Student: The target is the mitochondrial import receptor subunit tom-20 from leotiomyceta.

Target sequence: MSQVAKGEALCADGSSNVDAALAFYKALKVYPQPKDLIAIYDRTVPKDVIEILAEMIALDSSLKLGSAASDAGMDSQNVE

Starting antibody Fv, numbered sequentially along each chain: VH: QVQLKQSDAELVKPGASVKISCKASGYTSTFSITHWVKQKPEQGLDWIGYISQYSGVAKYNEKFKDKVTLTADKSSSTASMHLNSLTSEDSAVYFCKRLESEDEYWGQGTTLTVSS VL: DILMTQSHKFMSTSVGDRVSITCKASQDISDSVAWYQQKPGRSPKVLIYSASTRYTGVPDRFTGSGSGTDFTLTISNVQSEDLTDYFCQQGYSYPFTFGVGTKLELK

This is the structural model for those sequences.
Amino acid sequence: MSQVAKGEALCADGSSNVDAALAFYKALKVYPQPKDLIAIYDRTVPKDVIEILAEMIALDSSLKLGSAASDAGMDSQNVE
Amino acid sequence: QVQLKQSDAELVKPGASVKISCKASGYTSTFSITHWVKQKPEQGLDWIGYISQYSGVAKYNEKFKDKVTLTADKSSSTASMHLNSLTSEDSAVYFCKRLESEDEYWGQGTTLTVSS
Amino acid sequence: DILMTQSHKFMSTSVGDRVSITCKASQDISDSVAWYQQKPGRSPKVLIYSASTRYTGVPDRFTGSGSGTDFTLTISNVQSEDLTDYFCQQGYSYPFTFGVGTKLELK
């Protein structure tokens, strides 16, 4: 939960989209229902940060997000 | 289902300050965000900024950073926008918009008239 | 800032027709476009998000398409209640920005 607030602060600051995405990613790794959190991020976080987060998710085989990430607009569908 | 109720229309003099409130009723998510939008008929829509109902973090459009202060009260599920040093350029309809995980809700709008 | 350009401020159509409203972004914004409808004296209502995803309860005659810089809202079988204002908005990066709108009116 504290990582969500950190991600929001880093988004607002605007100094590093990578650091914002990393904070959101860390929250996702420990959240009990990661698919629900992704749905929230998709509606509330700007797309340029979401694109970085989506790359972090795509590289992490420990996250089994499947269709939820695609439905929430995490753009793994555009990765070739 | 969430409903957003904004405070009533205001008629104010130049140089004054005003506070526009936006109260949510119904179920709201933990991580909801309130956006604020300014509408003038001939200039369209301007995004003012947002405030997180969860963290209290606010982000401002640079155009409004010296004009606007955003606050959020978790206990009353209310977001507020304070506008200072009002001029005729601030006359507009102001909307709050609340983003939830599955839905987007808009307040009814608050008309601000700054008489010269 | 990302400029969202709606090249036609007004468009004329007839009930039953098909009309397409366009929006162009000043840079690649992926699919991060929402389309809004606004009737006089009312708040905006979201129709489409993520360029092509129809919001729950929005009639099938509203279709969004495009990616990158060029986006289109298509209204098939135009109804009389559709003769109002339409705005695009990008959610790609701050500050979020809107097109100036396109007013759809009776031919």
């Amino acid at each position: 939960m504290s990582q969500v607030a950190k991600g929001e602060a880093l988004c607002a600051d605007g100094s590093s989209n990578v650091d914002a995405a990393l904070a959101f990613y860390k929250a996702l790794k420990v959240y009990p229902q990661p698919k629900d959190l992704i749905a929230i991020y998709d509606r509330t976080v700007p797309k340029d940060v979401i694109e970085i987060l989506a790359e972090m998710i795509a590289l992490d085989s420990s996250l089994k997000l499947g269709s939820a990430a695609s439905d929430a607009g995490m753009d793994s569908q555009n990765v070739e | 289902q969430v409903q957003l109720k904004q405070s009533d229309a205001e008629l104010v003099k130049p140089g004054a300050s005003v506070k526009i409130s936006c109260k949510a009723s119904g179920y709201t998510s933990t991580f909801s965000i309130t956006h604020w939008v300014k509408q003038k008929p001939e200039q369209g829509l301007d995004w003012i900024g947002y405030i997180s109902q969860y963290s209290g973090v606010a982000k401002y459009n640079e155009k409004f950073k010296d004009k606007v202060t955003l606050t959020a009260d978790k206990s009353s599920s209310t977001a507020s926008m304070h506008l200072n040093s009002l001029t005729s350029e601030d006359s507009a309809v102001y909307f709050c918009k609340r983003l939830e995980s599955e839905d987007e809700y808009w307040g009814q709008g608050t008309t601000l008239t700054v008489s010269s | 800032d990302i400029l969202m350009t709606q090249s036609h401020k007004f468009m004329s159509t007839s009930v039953g027709d098909r009309v397409s409203i366009t929006c162009k972004a000043s840079q690649d914004i992926s699919d991060s476009v929402a389309w809004y409808q606004q009737k006089p004296g009312r708040s905006p209502k979201v129709l489409i998000y993520s360029a092509s995803t129809r919001y729950t309860g929005v009639p099938d005659r509203f279709t969004g398409s495009g990616s990158g810089t060029d986006f289109t809202l298509t209204i098939s079988n135009v109804q009389s209640e559709d003769l109002t204002d339409y705005f695009c908005q990008q959610g790609y990066s701050y500050p979020f920005t809107f097109g100036v709108g396109t007013k759809l009116e009776l031919k």

The structures and the effects on binding discussed here all come from computation, not experiment.

In the first round, what does heavy S to A at position 55 do?

Tutor: Predicted affinity decreases. Heavy S55, in CDR-H2, rests against target A5 and hydrogen bonds to target E8. Alanine lacks the hydroxyl for that bond, a likely cause, though the variant cannot be placed reliably on the target.

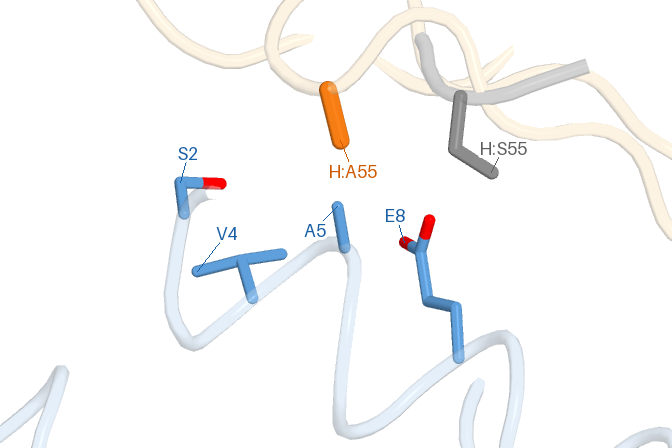
Heavy S to A at position 55, with the old side chain gray, the new one orange, and target S2, V4, A5 and E8 blue. These views use one predicted model apiece and draw its polar contacts as dashes; only those that persist from model to model count as bonds in the text.

Student: What about heavy L to W at position 99 with light Y to I at position 94?

Tutor: The pair is predicted to impair binding. Heavy L99 in CDR-H3 touches target T44, and light Y94 in CDR-L3 touches target P46. Either new shape might fit poorly, but the modelled complex is too uncertain to tell.

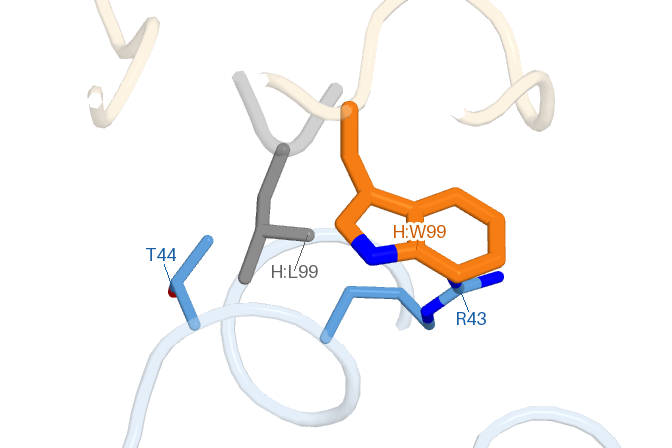
Heavy L to W at position 99, overlaid on the earlier pose, near target R43 and T44.

Student: And heavy S to G at position 52?

Tutor: Predicted affinity falls. This CDR-H2 serine also hydrogen bonds to target E8. There is no dependable structure for the variant, but losing the hydroxyl is a plausible explanation.

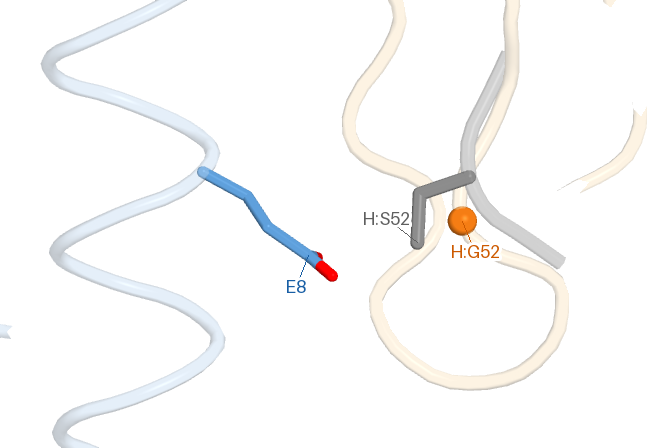
Heavy S to G at position 52, beside target E8.

Student: Suppose that edit comes with light G to S at position 91?

Tutor: This too is predicted to impair binding, so the starting design remains the current lead. Light G91 in CDR-L3 shares a backbone hydrogen bond with target K47. Its fate is unclear, and since the heavy edit is unfavorable alone, the light edit cannot be singled out.

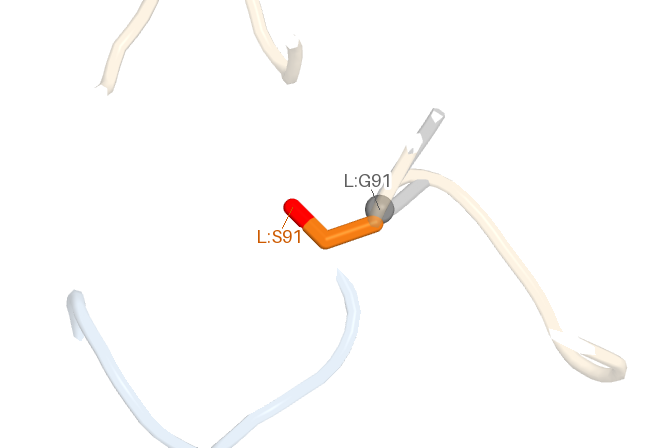
Light G to S at position 91, with no target residue near enough to draw.

Student: What happens with light Y to I at position 49 and light S to K at position 93?

Tutor: Predicted affinity increases greatly, and both edits enter the current lead. In the framework, light I49 packs against target R43, which the tyrosine only grazes. In CDR-L3, light K93 stays marginal, like the serine, brushing target P46. Elsewhere, heavy H35 gains a hydrogen bond to target T44 and heavy I33 reaches target I40, while some contacts lapse, including heavy L99 with target T44. Isoleucine may let the interface settle differently, but neither edit is tested alone.

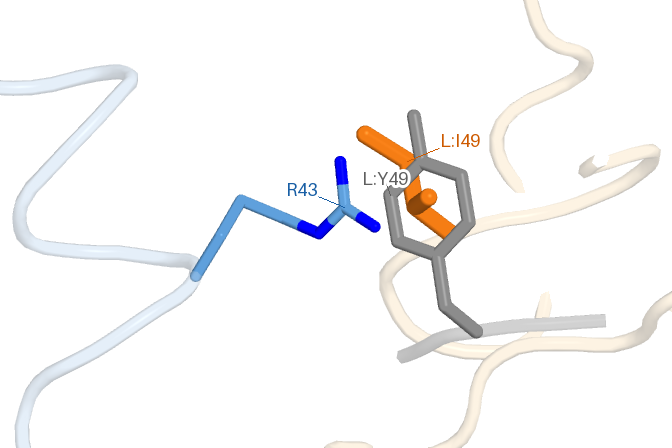
Light Y to I at position 49, beside target R43.

Student: How about heavy I to L at position 33 with heavy L to D at position 99?

Tutor: Together they lower predicted affinity. Heavy D99 keeps the leucine's contact with target R43 and adds a salt bridge. However, heavy L33 in CDR-H1 retains target T44 but loses I40, and heavy H35 and Y50 part from target T44. Those losses may outweigh the new charge pair.

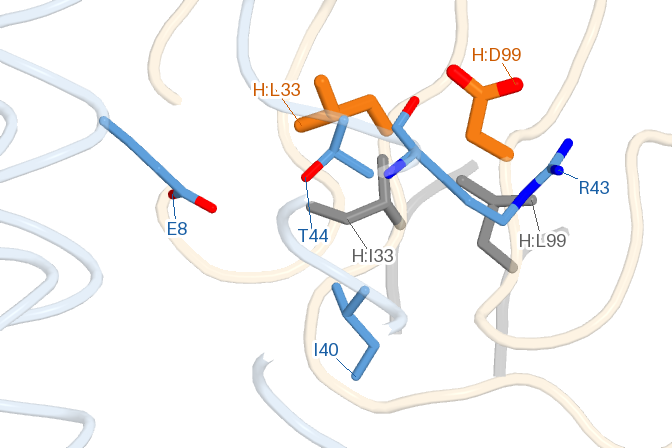
Heavy I to L at position 33 and L to D at position 99, with target E8, I40, R43 and T44.

Student: What does light Y to F at position 92 do?

Tutor: Predicted affinity is about the same, and the tyrosine stays. Both CDR-L3 rings lie against target K47 with the backbone hydrogen bond intact, so the hydroxyl seems to add little in this design.

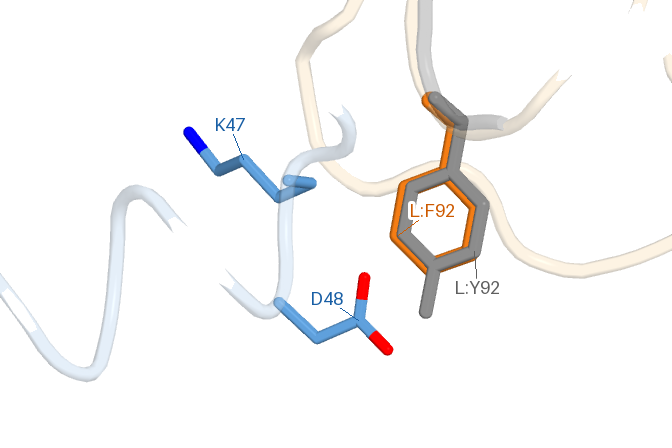
Light Y to F at position 92, near target K47 and D48.

Student: And heavy S to H at position 52 with heavy L to S at position 99?

Tutor: They are predicted to impair binding severely. The edits replace a serine bonded to target E8 and a leucine leaning on target R43. Histidine may be too bulky and serine too short, but no trustworthy structure shows this.

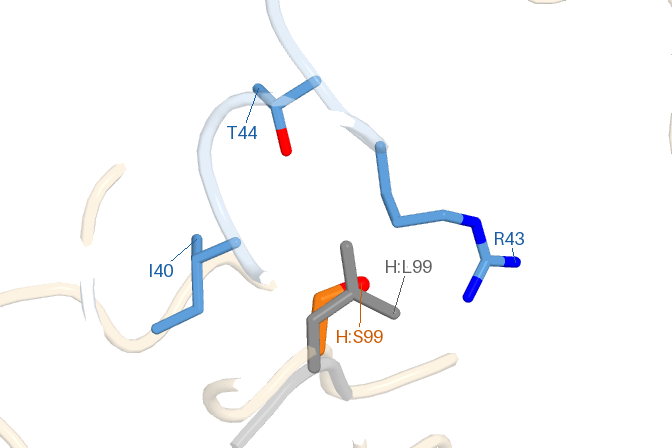
Heavy L to S at position 99, overlaid on the earlier pose, near target I40, R43 and T44.

Student: What comes of heavy S to G at position 101?

Tutor: It is predicted to improve binding and joins the current lead. The CDR-H3 serine touches and hydrogen bonds to target D36, whereas glycine only skims target D36, A39 and I40. The contacts do not explain the gain; perhaps glycine allows a more relaxed loop.

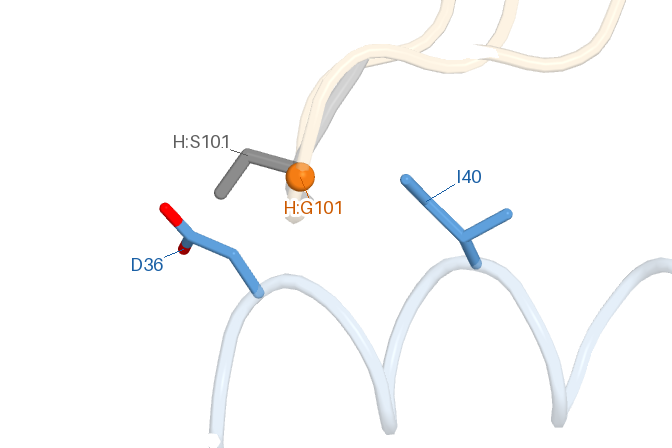
Heavy S to G at position 101, near target D36 and I40.

Student: And heavy S to G at position 55?

Tutor: Predicted affinity decreases sharply. The serine's contact with target A5 and bond to target E8 both vanish, and heavy V57 loses target A9. As with alanine, the missing hydroxyl probably matters.

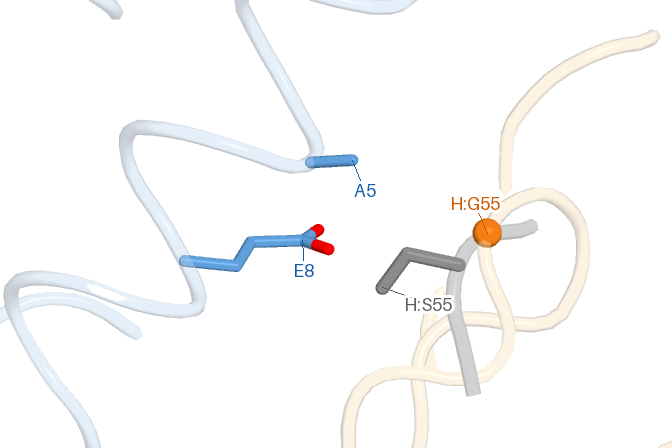
Heavy S to G at position 55, near target A5 and E8.

Student: This round pairs heavy I to Y at position 33 with heavy E to S at position 102. How does it fare?

Tutor: Predicted affinity increases, and the current lead takes both. Heavy Y33 gives up the isoleucine's contact with target I40, keeps T44, and packs against and hydrogen bonds to target E8. In CDR-H3, heavy S102 still touches target A39 but removes a negative charge near target D36. The new bond, the relieved repulsion or both could help, even though heavy H35 and Y50 lose target T44.

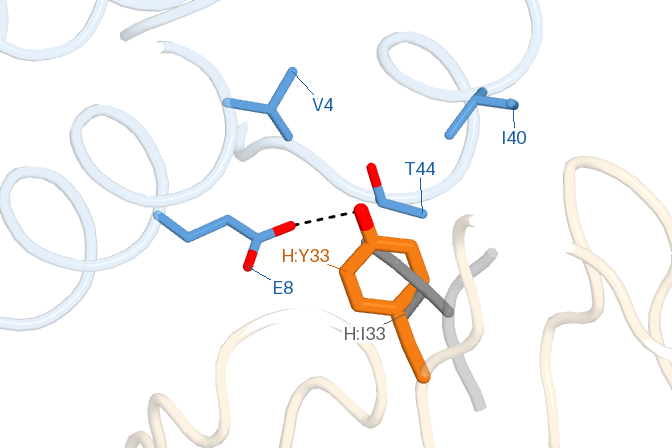
Heavy I to Y at position 33, with target V4, E8, I40 and T44.

Student: What about light Y to Q at position 92 with light Y to T at position 94?

Tutor: A large decrease in affinity is predicted. Light Q92 keeps the backbone bonds to target K47 and D48 and adds a hydrogen bond to D48, but loses the tyrosine's packing and bond with target E51. Light T94 scarcely reaches target P46, where the tyrosine covers both C11 and P46. Smaller polar groups seem a poor substitute for this pair of rings.

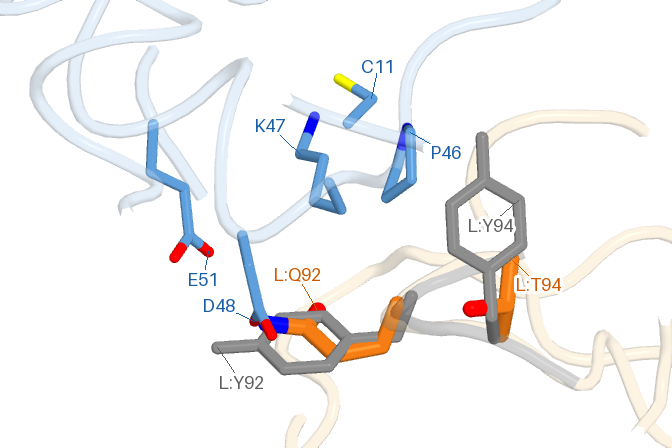
Light Y to Q at position 92 and Y to T at position 94, with target C11, P46, K47, D48 and E51.

Student: And heavy S to K at position 55 with light K to I at position 93?

Tutor: Predicted affinity drops steeply. Heavy K55 still touches target A5, but loses the bond to target E8 and forms no salt bridge despite its charge. Light I93 gains packing against target D48. The lost bond is the likelier cause, given the other edits at heavy position 55.

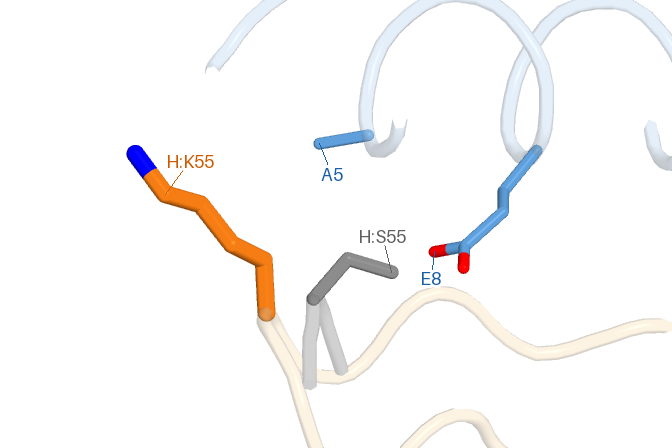
Heavy S to K at position 55, near target A5 and E8.

Student: What follows from light Y to A at position 94 and light F to Y at position 96?

Tutor: These CDR-L3 edits are predicted to impair binding. Light A94 reaches neither target C11 nor P46, and light Y96 only brushes target P46, where phenylalanine sits snugly. Aromatic rings pair well with proline, so uncovering it is probably costly.

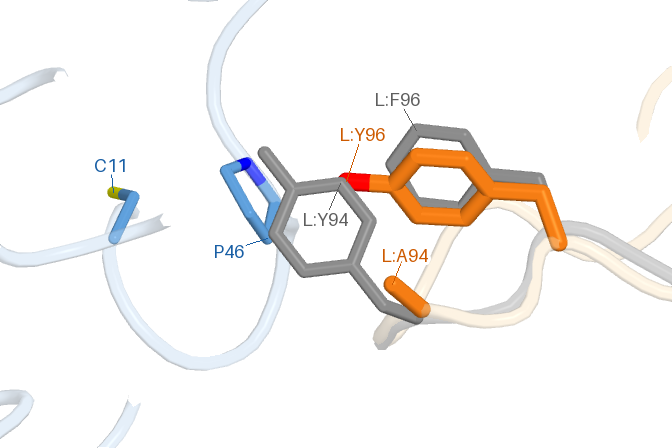
Light Y to A at position 94 and F to Y at position 96, near target C11 and P46.

Student: How about light K to R at position 93?

Tutor: Predicted affinity is essentially unchanged, so the lysine stays. Arginine forms a salt bridge with target D48, which lysine hardly touches. The cost of shedding water may offset that attraction.

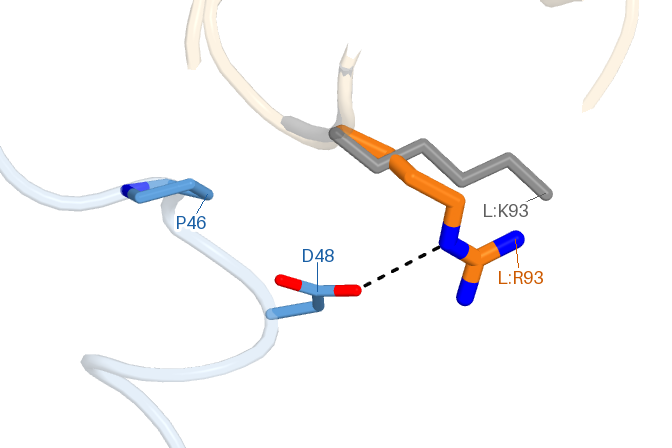
Light K to R at position 93, near target P46 and D48.

Student: And heavy V to R at position 57?

Tutor: That is predicted to impair binding greatly. This CDR-H2 valine fits against target E8 and A9, while arginine keeps only A9 and makes no salt bridge. A compact nonpolar side chain appears to suit this helix face better.

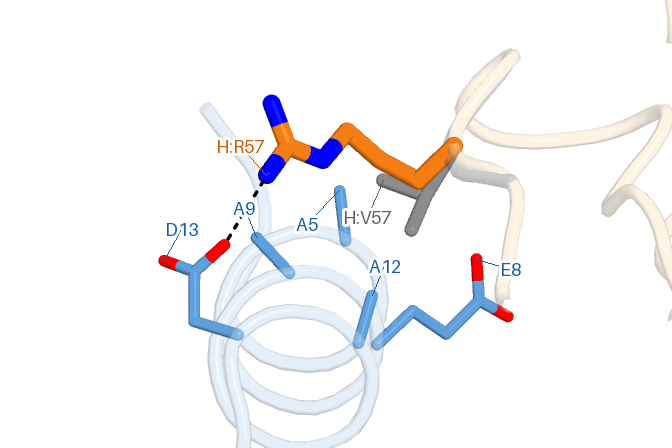
Heavy V to R at position 57, with target A5, E8, A9, A12 and D13.

Student: What about heavy Y to D at position 33 with light V to L at position 33?

Tutor: Predicted affinity decreases markedly. The heavy edit removes the ring touching target E8 and T44, and could set a negative charge beside E8. Light V33 in CDR-L1 has no lasting target contact, though changing it might shift the loop. Both ideas are tentative because the variant's placement is uncertain.

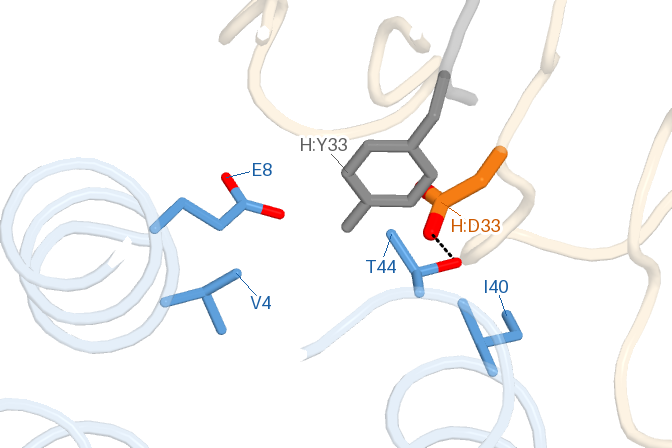
Heavy Y to D at position 33, with target V4, E8, I40 and T44.

Student: And heavy S to Y at position 55 with heavy S to D at position 102?

Tutor: The pair is predicted to impair binding substantially. Heavy Y55 loses the bond to target E8 and instead bonds to target S2 and covers V4 and A5, contacts that heavy Y54 loses. Heavy D102 trades packing against target A39 for a backbone hydrogen bond to target R43. Crowding in CDR-H2 and the restored negative charge may both contribute.

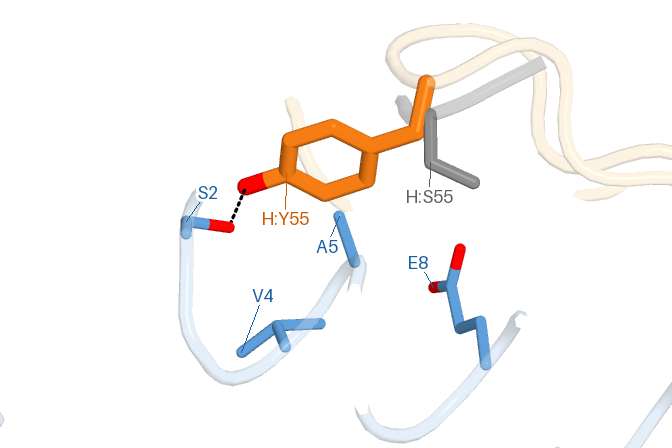
Heavy S to Y at position 55, with target S2, V4, A5 and E8.

Student: Which design comes out best overall?

Tutor: The current lead, whose predicted affinity is far above the start's. Its light chain carries Y to I at position 49 and S to K at position 93. Its heavy chain carries I to Y at position 33, S to G at position 101 and E to S at position 102.

Final sequence: VH: QVQLKQSDAELVKPGASVKISCKASGYTSTFSYTHWVKQKPEQGLDWIGYISQYSGVAKYNEKFKDKVTLTADKSSSTASMHLNSLTSEDSAVYFCKRLEGSDEYWGQGTTLTVSS VL: DILMTQSHKFMSTSVGDRVSITCKASQDISDSVAWYQQKPGRSPKVLIISASTRYTGVPDRFTGSGSGTDFTLTISNVQSEDLTDYFCQQGYKYPFTFGVGTKLELK

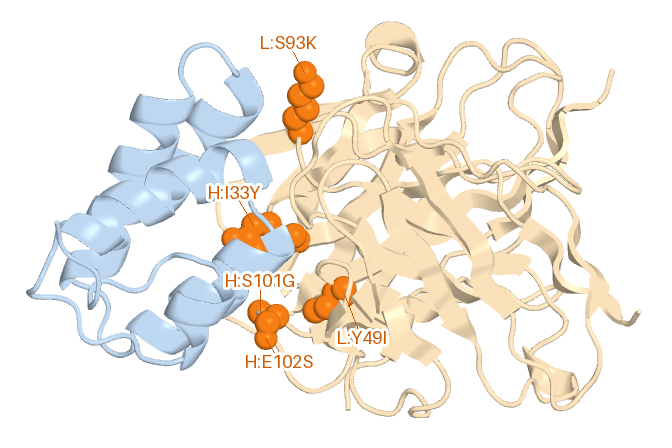
The final complex, with the target pale blue, the binder pale orange and side chains changed from the start as orange spheres.

Student: So what does this target want from a binder?

Tutor: The predictions favor neutral hydroxyls around target E8, from heavy Y33, S52 and S55, with compact heavy V57 alongside. They favor aromatic rings at light positions 92, 94 and 96, over target P46, K47, D48 and E51. The modelled interface also rests on the rings of heavy F31 and Y54 near target V4, and on salt bridges from heavy E104 to target R43 and light D31 to target K47.

Glycine is favored at heavy position 101. So are aliphatic light I49 against target R43 and uncharged heavy S102, though these two, like heavy Y33, arrive in paired edits. The predictions argue against replacing heavy S52 or S55, stripping the CDR-L3 rings, or putting charged residues around target E8, and an extra salt bridge alone need not raise predicted affinity.